Interviewer: The design is a nanobody against indolepyruvate oxidoreductase subunit beta from Eubacteriales.

The target sequence is: MKTKNIMIVGVGGQGTLLTSRILGGLAMDAGYDVKLSEVHGMAQRGGSVVTFVRYGDQVAEPIVEEGLADVIIAFERLEALRYAHFLKPDGVMILNDWRIDPMPVVIGAAQYPEHIIETLEQTHKVYTINATEEAKKLGNPRVFNMIVLGMASRHMDFSRDQWYQVIEKAVPPKTIEINKKAFETGAAQ

The starting nanobody is: QVQLVESGGGLVQAGGSLRLSCAVSGRTTDNDPFGWFRQAPGKEREFVATIVEKIDFTLYADSVKGRFTISRDTAKNMVFLQMNSLKIEDTALYYCAVIVSDYISLSPKPERYNYWGQGTQVTVSS

Folding the sequences together gives this model.
């Protein structure tokens, strides 16, 4: 298996850590090598969290270079725009269509960009869902990351059983059923 | 440059419990994956469990899931394996290992780990 490069971007507290743990566990359970790397502070907003998840039969040490990501999973609209240049021309962007204003925007020192999704669609395949609102409709706003991951699963080579086994290990036992429901909500898109 | 010393092995009856310890010396970080492996006589070394403290990640081989718990005390430079409901099939030489690199590097494969202890014997009797 050739190395797959997944990039996870968001703002602190949006569940990039849980997503990376699930992807890492999924790939390890399949018998792959996994390299995880985390980068902070690449953006002016100062809350930006970027995680690279690389997996395959043998994974080289270097960080995912620009233009090499097979999938970008983005939990916030502006973060998707900031890091889109890491995506392969034929790669896929999975986007939680949600806005979190960075501090410069909150204090009036900058404007939040308009037309982000339209801009992304000019150069990349983009799949969007307002997972934050969908999670609220399910009665648990904390499962939005699982909805996004469900949509991403359609572009990855793992079975539904493999996903469920990892999810059961990664989430609190009392939340397994709601997290599976959230995953299926995303996967139906 | 990193040394790992296992302890806590011994003889135990099936259904019993043991707690293995791994004393870590040298330079490691909370990004470094620690693992437990085991080798039964006549068999190859096999993955048991791994932990990465920084991302609150643990993973267990199917054969030990629900019975074994890996943990790490970074302040004391210790890694532990709590083994409950022990079976005769758990009899093996148990090794602590670590992958030290600039990135979190996970693998179930023993050849990816760059530092190893000498092992501690666990023998489960009926």
């Amino acid at each position: 298996m050739k190395t797959k490069n997944i990039m996870i971007v968001g703002v602190g507290g949006q569940g990039t850590l849980l997503t990376s743990r699930i992807l890492g566990g999924l790939a390890m359970d399949a018998g792959y090598d996994v390299k995880l790397s985390e980068v902070h502070g690449m953006a002016q907003r100062g809350g930006s969290v970027v995680t690279f998840v690389r997996y395959g039969d043998q994974v080289a040490e270097p960080i995912v270079e620009e233009g090499l990501a097979d999938v970008i999973i983005a939990f916030e609209r502006l973060e998707a725009l900031r890091y889109a240049h890491f995506l392969k021309p034929d790669g896929v962007m999975i986007l939680n269509d949600w806005r979190i204003d960075p501090m410069p925007v909150v204090i009036g020192a900058a404007q939040y960009p308009e037309h982000i999704i339209e801009t992304l669609e000019q150069t990349h395949k983009v799949y969007t869902i307002n997972a934050t609102e969908e999670a609220k409709k399910l009665g648990n706003p904390r499962v939005f990351n699982m909805i996004v991951l469900g949509m991403a699963s359609r572009h990855m080579d793992f079975s539904r059983d493999q996903w469920y086994q990892v999810i059961e290990k990664a989430v609190p036992p009392k939340t397994i059923e709601i997290n599976k429901k959230a995953f299926e909500t995303g996967a139906a898109q | 440059q990193v040394q790992l010393v296992e302890s806590g092995g011994g003889l135990v009856q099936a259904g019993g419990s043991l707690r293995l310890s791994c004393a870590v010396s040298g330079r490691t970080t909370d990004n470094d994956p620690f693992g437990w492996f085991r080798q039964a006589p006549g068999k190859e070394r096999e993955f048991v469990a791994t932990i990465v403290e920084k991302i609150d990640f643990t993973l267990y081989a199917d054969s030990v899931k629900g019975r074994f718990t890996i943990s790490r005390d970074t302040a004391k430079n210790m890694v532990f394996l709590q083994m409950n409901s022990l079976k005769i099939e758990d009899t093996a030489l148990y090794y602590c290992a670590v992958i030290v690199s600039d990135y979190i590097s996970l693998s179930p494969k023993p050849e990816r780990y760059n530092y190893w202890g000498q092992g501690t014997q666990v023998t489960v009797s009926s």

How does it sit?

Designer: Every structure and outcome here is computed, and none is measured. The binder's CDR3 loop lies along a target strand, with I104 and L106 making backbone hydrogen bonds to target L36 and V34. Binder S107, K109 and R112 gather around target D33. CDR2 rests against the target helix carrying R21, G25 and M28, and that methionine is surrounded by binder F47, T50, L59, L106 and P108.

Interviewer: Each step alters the best binder so far, the parent. What does K109T do?

Designer: K109 forms a salt bridge with target D33 and a hydrogen bond to the backbone of target D57. The replacement is predicted to weaken binding greatly. No reliable placement emerges, probably because threonine has neither the charge nor the reach for those contacts.

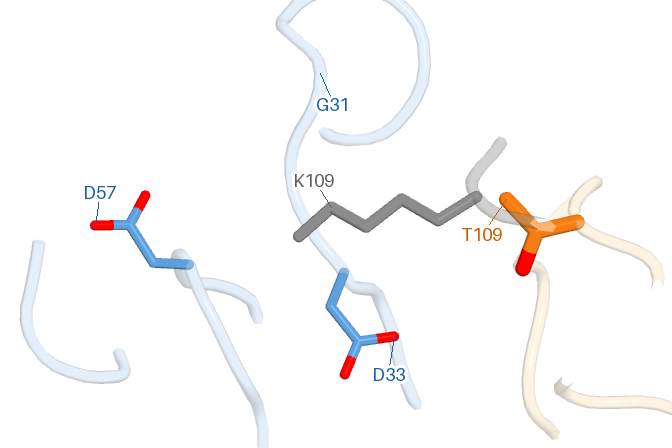
K109T is shown near target G31, D33 and D57, with the old side chain gray, the new one orange and target residues blue. Throughout, dashed lines are the polar contacts of just the one model drawn; a bond that most other predictions lack is treated as absent in the text.

Interviewer: And I104M?

Designer: I104 pairs backbones with target L36 and leans against it. Predicted affinity decreases sharply, and the binder's position becomes uncertain. Branched isoleucine may hold this stretch in strand form better than flexible methionine does.

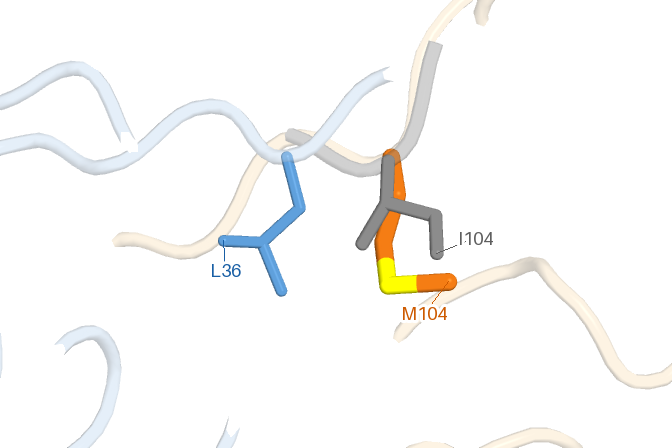
I104M is shown beside target L36.

Interviewer: What about L106I?

Designer: L106 touches target M28 and bonds to the backbone of target V34. The variant is far inferior by the score, with no dependable docking. The two side chains are equal in size and similarly hydrophobic, so shape seems to matter here.

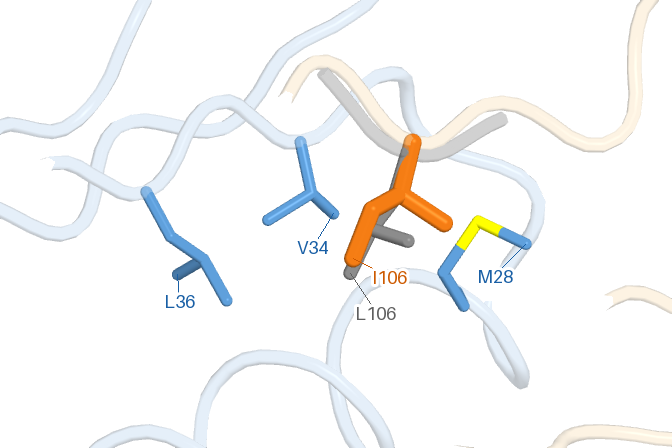
L106I is shown with target M28, V34 and L36.

Interviewer: How does F57L fare in CDR2?

Designer: Binder F57 rests on target R21 and G25. This variant is predicted to bind more tightly and becomes the parent. Leucine keeps those contacts, binder L106 gains target G24 and V34, and binder K65 stops pressing on the like-charged target K169. A smaller side chain may let the binder settle better against the helix.

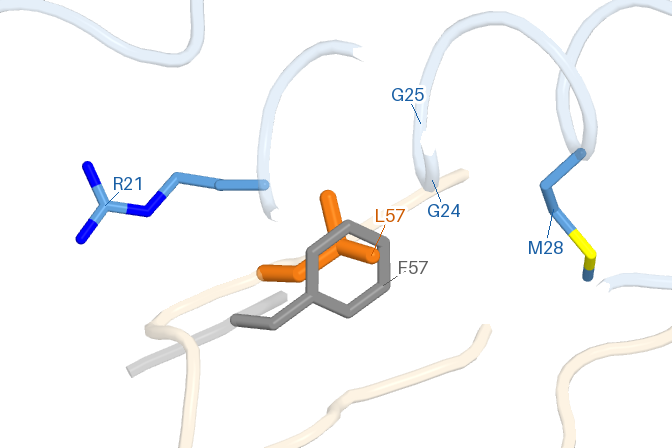
F57L is shown against target R21, G24, G25 and M28.

Interviewer: What happens with S107H and R112N together?

Designer: Both old residues hold target D33, S107 by a hydrogen bond and R112 by a salt bridge. Predicted affinity decreases steeply, and the complex cannot be modelled with confidence. Disrupting the aspartate's partners is a plausible cause, though neither replacement can be singled out.

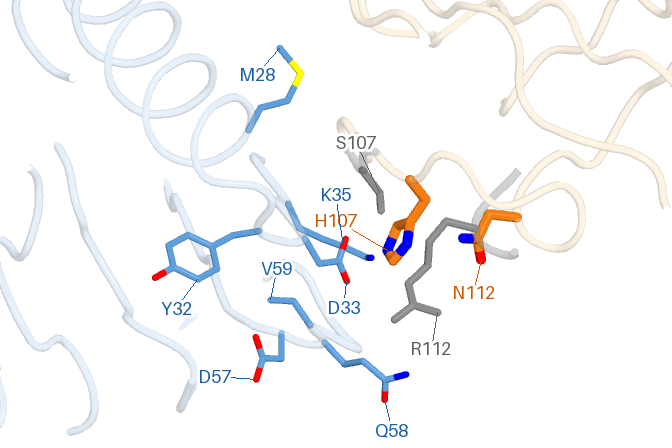
S107H and R112N are shown with target D33 and neighbours including Y32, K35 and D57.

Interviewer: And T50N?

Designer: T50 only grazes target M28 in this parent. The replacement is predicted to weaken binding. Asparagine grazes the same residue, so the contacts do not explain the result.

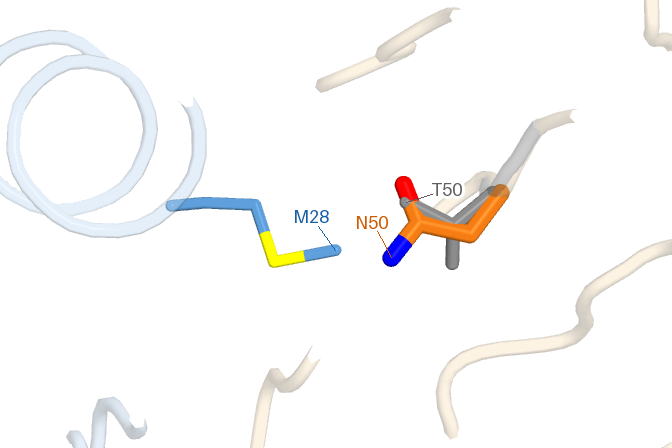
T50N is shown near target M28.

Interviewer: What does P108K do?

Designer: P108 sits against target M28 and G31. Predicted affinity increases greatly, and the replacement is carried forward. Lysine gives up G31 but still lies on M28 and adds a hydrogen bond to its backbone. Binder L106 trades target G24 for L36, while binder F47 leaves M28. The gain may come from a long side chain that offers both a hydrocarbon stem and a polar tip.

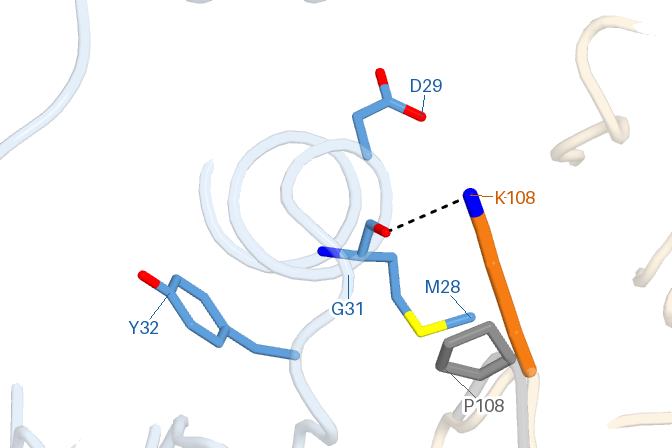
P108K is shown with target M28, D29, G31 and Y32.

Interviewer: What about L106P?

Designer: L106 now touches target M28, V34 and L36, and still bonds to the V34 backbone. The proline variant is predicted to bind far more weakly. Lacking an amide hydrogen, proline loses that bond, and the L36 contact goes too. Binder S107 and K108 also lose their hydrogen bonds to the target, suggesting that the disturbance spreads along the loop.

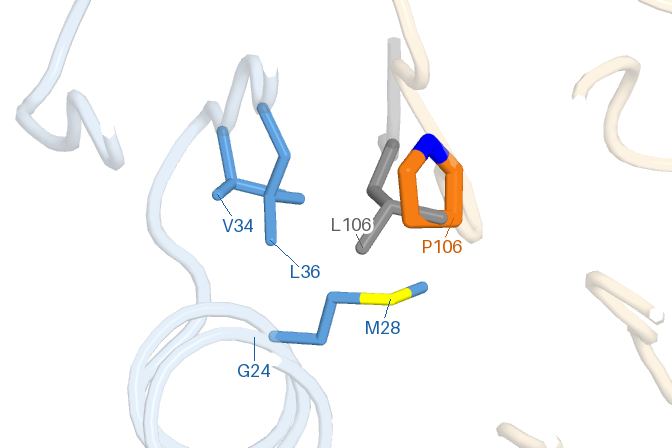
L106P is shown among target G24, M28, V34 and L36.

Interviewer: The next step combines D56E and L106F. How does it compare?

Designer: Binder D56 has a backbone hydrogen bond with target R21, and L106 sits as just described. The pair is inferior by the score. E56 forms a salt bridge with R21 instead, while F106 keeps leucine's contacts and adds target G24. Binder I55 and S105 gain packing too. The contacts do not account for the decline, and the separate effects are unknown.

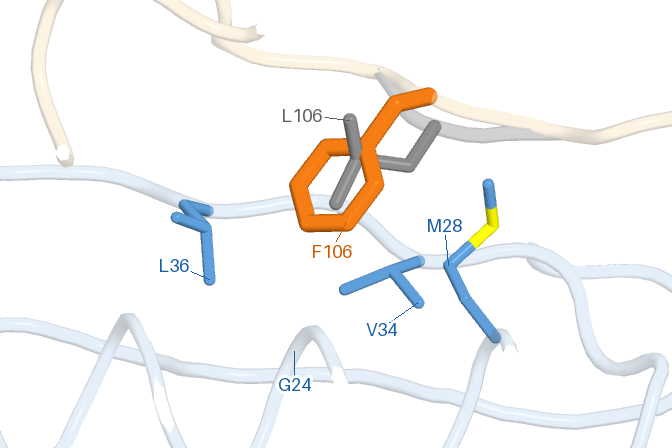
L106F is shown with target G24, M28, V34 and L36.

Interviewer: And K54N with S107Y?

Designer: K54 just brushes target L17, while S107 hydrogen-bonds to target D33. Together the replacements are predicted to weaken binding severely, leaving no trustworthy arrangement. Both steps that put a ring at 107 fare badly, which hints at crowding, but each includes another change.

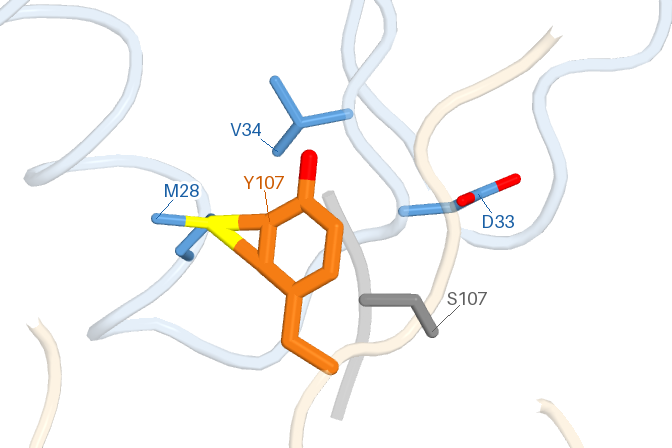
S107Y is shown near target M28, D33 and V34.

Interviewer: What does S105G do?

Designer: S105 makes only light contact with target V34 and K35. Predicted affinity decreases greatly. Glycine still skims V34, and binder L106 regains target G24, but binder K108 loses its bond to the target M28 backbone. Glycine may loosen the segment between the strand-pairing residues.

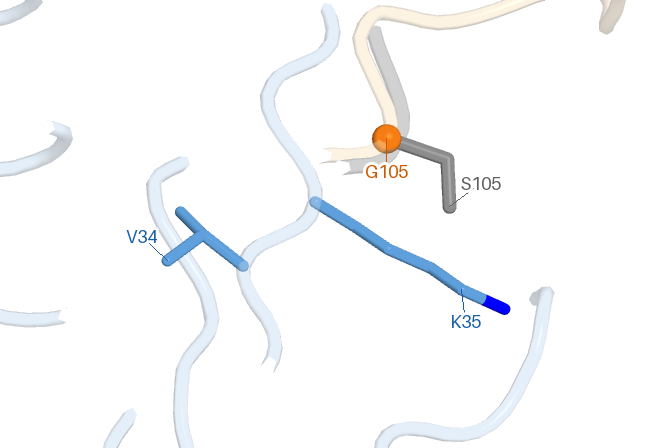
S105G is shown beside target V34 and K35.

Interviewer: How about L106Y?

Designer: This replaces the leucine nestled among target M28, V34 and L36. The result is far inferior by the score, and no convincing binding mode appears. A large ring with a hydroxyl probably fits this hydrophobic patch poorly.

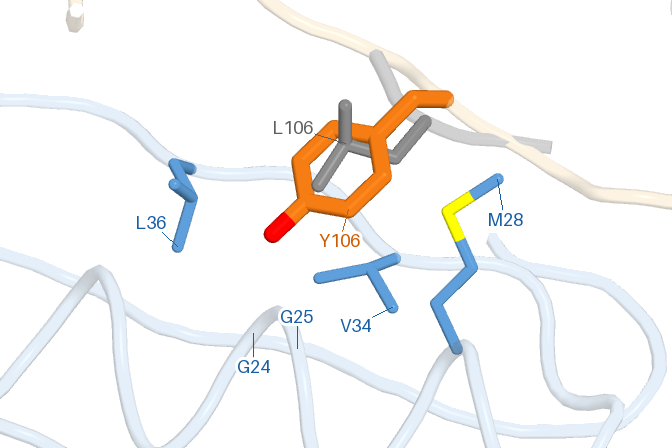
L106Y is shown with target G24, G25, M28, V34 and L36.

Interviewer: What about L59V with N114D?

Designer: Binder L59 lies against target M28, and N114 has no lasting target contact. The pair is predicted to strengthen binding, so both enter the parent. Valine keeps the M28 contact, D114 still has no steady partner, and binder L57 gains packing on target G24 and G25. The shorter valine might let CDR2 approach the helix, but either replacement could be responsible.

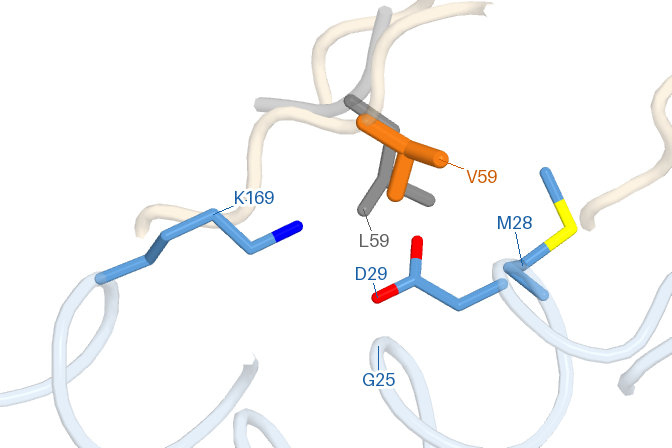
L59V is shown near target G25, M28, D29 and K169.

Interviewer: And I55N with L106V?

Designer: I55 has a backbone hydrogen bond with target R21, and L106 spans target M28, V34 and L36. This variant is predicted to bind more weakly. N55 adds a bond to target S20 and packing on R21, while binder D56 swaps its backbone bond with R21 for a salt bridge. V106 keeps the strand bond but packs only against M28, and binder L57 and Y103 each lose some packing. Those losses may outweigh the polar gains, though the replacements cannot be separated.

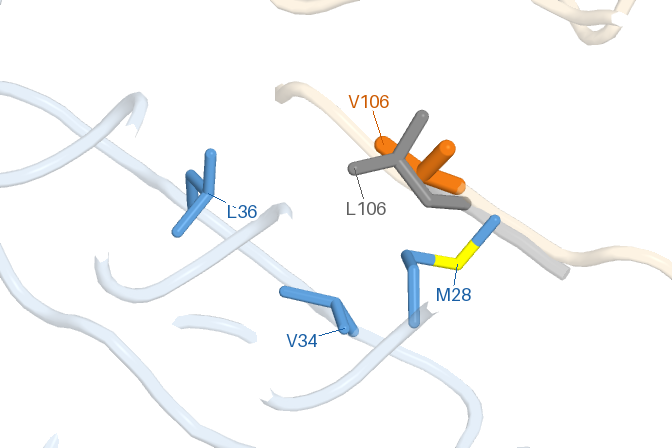
L106V is shown with target M28, V34 and L36.

Interviewer: What does I55A do?

Designer: The parent's I55 again offers its backbone bond with target R21. Predicted affinity decreases. Alanine hardly reaches R21, binder D56 gains a salt bridge to it, and binder L57 loses target G24. Isoleucine's bulk may help position CDR2.

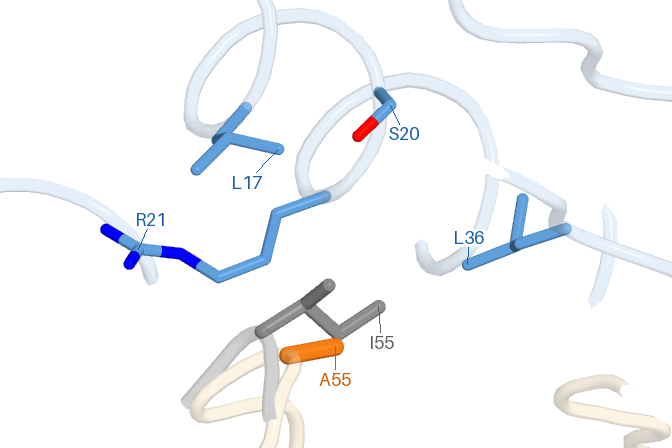
I55A is shown among target L17, S20, R21 and L36.

Interviewer: Which design is best overall?

Designer: The one carrying F57L, L59V, P108K and N114D. It is predicted to bind far more tightly than the start, and its interface is modelled with confidence.

Its sequence is: QVQLVESGGGLVQAGGSLRLSCAVSGRTTDNDPFGWFRQAPGKEREFVATIVEKIDLTVYADSVKGRFTISRDTAKNMVFLQMNSLKIEDTALYYCAVIVSDYISLSKKPERYDYWGQGTQVTVSS

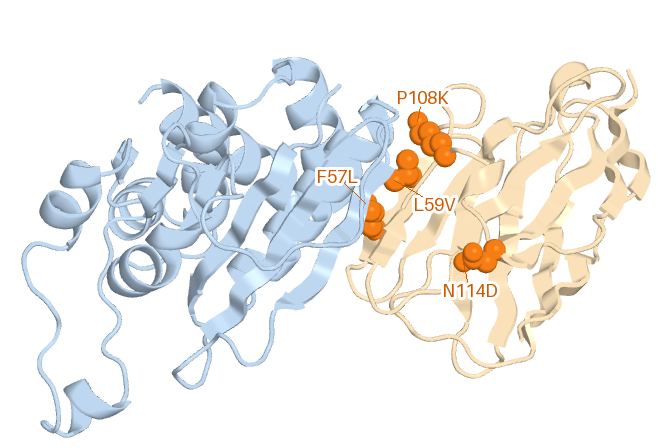
The final complex is shown with the target pale blue, the binder pale orange and side chains that differ from the start as orange spheres.

Interviewer: What does this target want from a binder?

Designer: The predictions favor a CDR3 that pairs with the target strand at V34 and L36, using isoleucine at 104, serine at 105 and leucine at 106. That leucine also reaches target M28, linking strand and helix. Around target D33, they favor a small hydrogen-bonding residue at binder 107 and long, positive side chains at 109 and 112. Lysine at 108, engaging target M28 and its backbone, gives the largest predicted gain.

Against the helix, they favor moderate aliphatic side chains on the binder: isoleucine at 55, leucine at 57 and possibly valine at 59, which appears only alongside D114. They disfavor glycine at 105, asparagine at 50, and proline, beta-branched or aromatic residues at 106, although valine and phenylalanine appear there only in pairs. Extra contacts alone are a poor guide, since every variant that gains a salt bridge to target R21 is predicted to bind more weakly than its parent.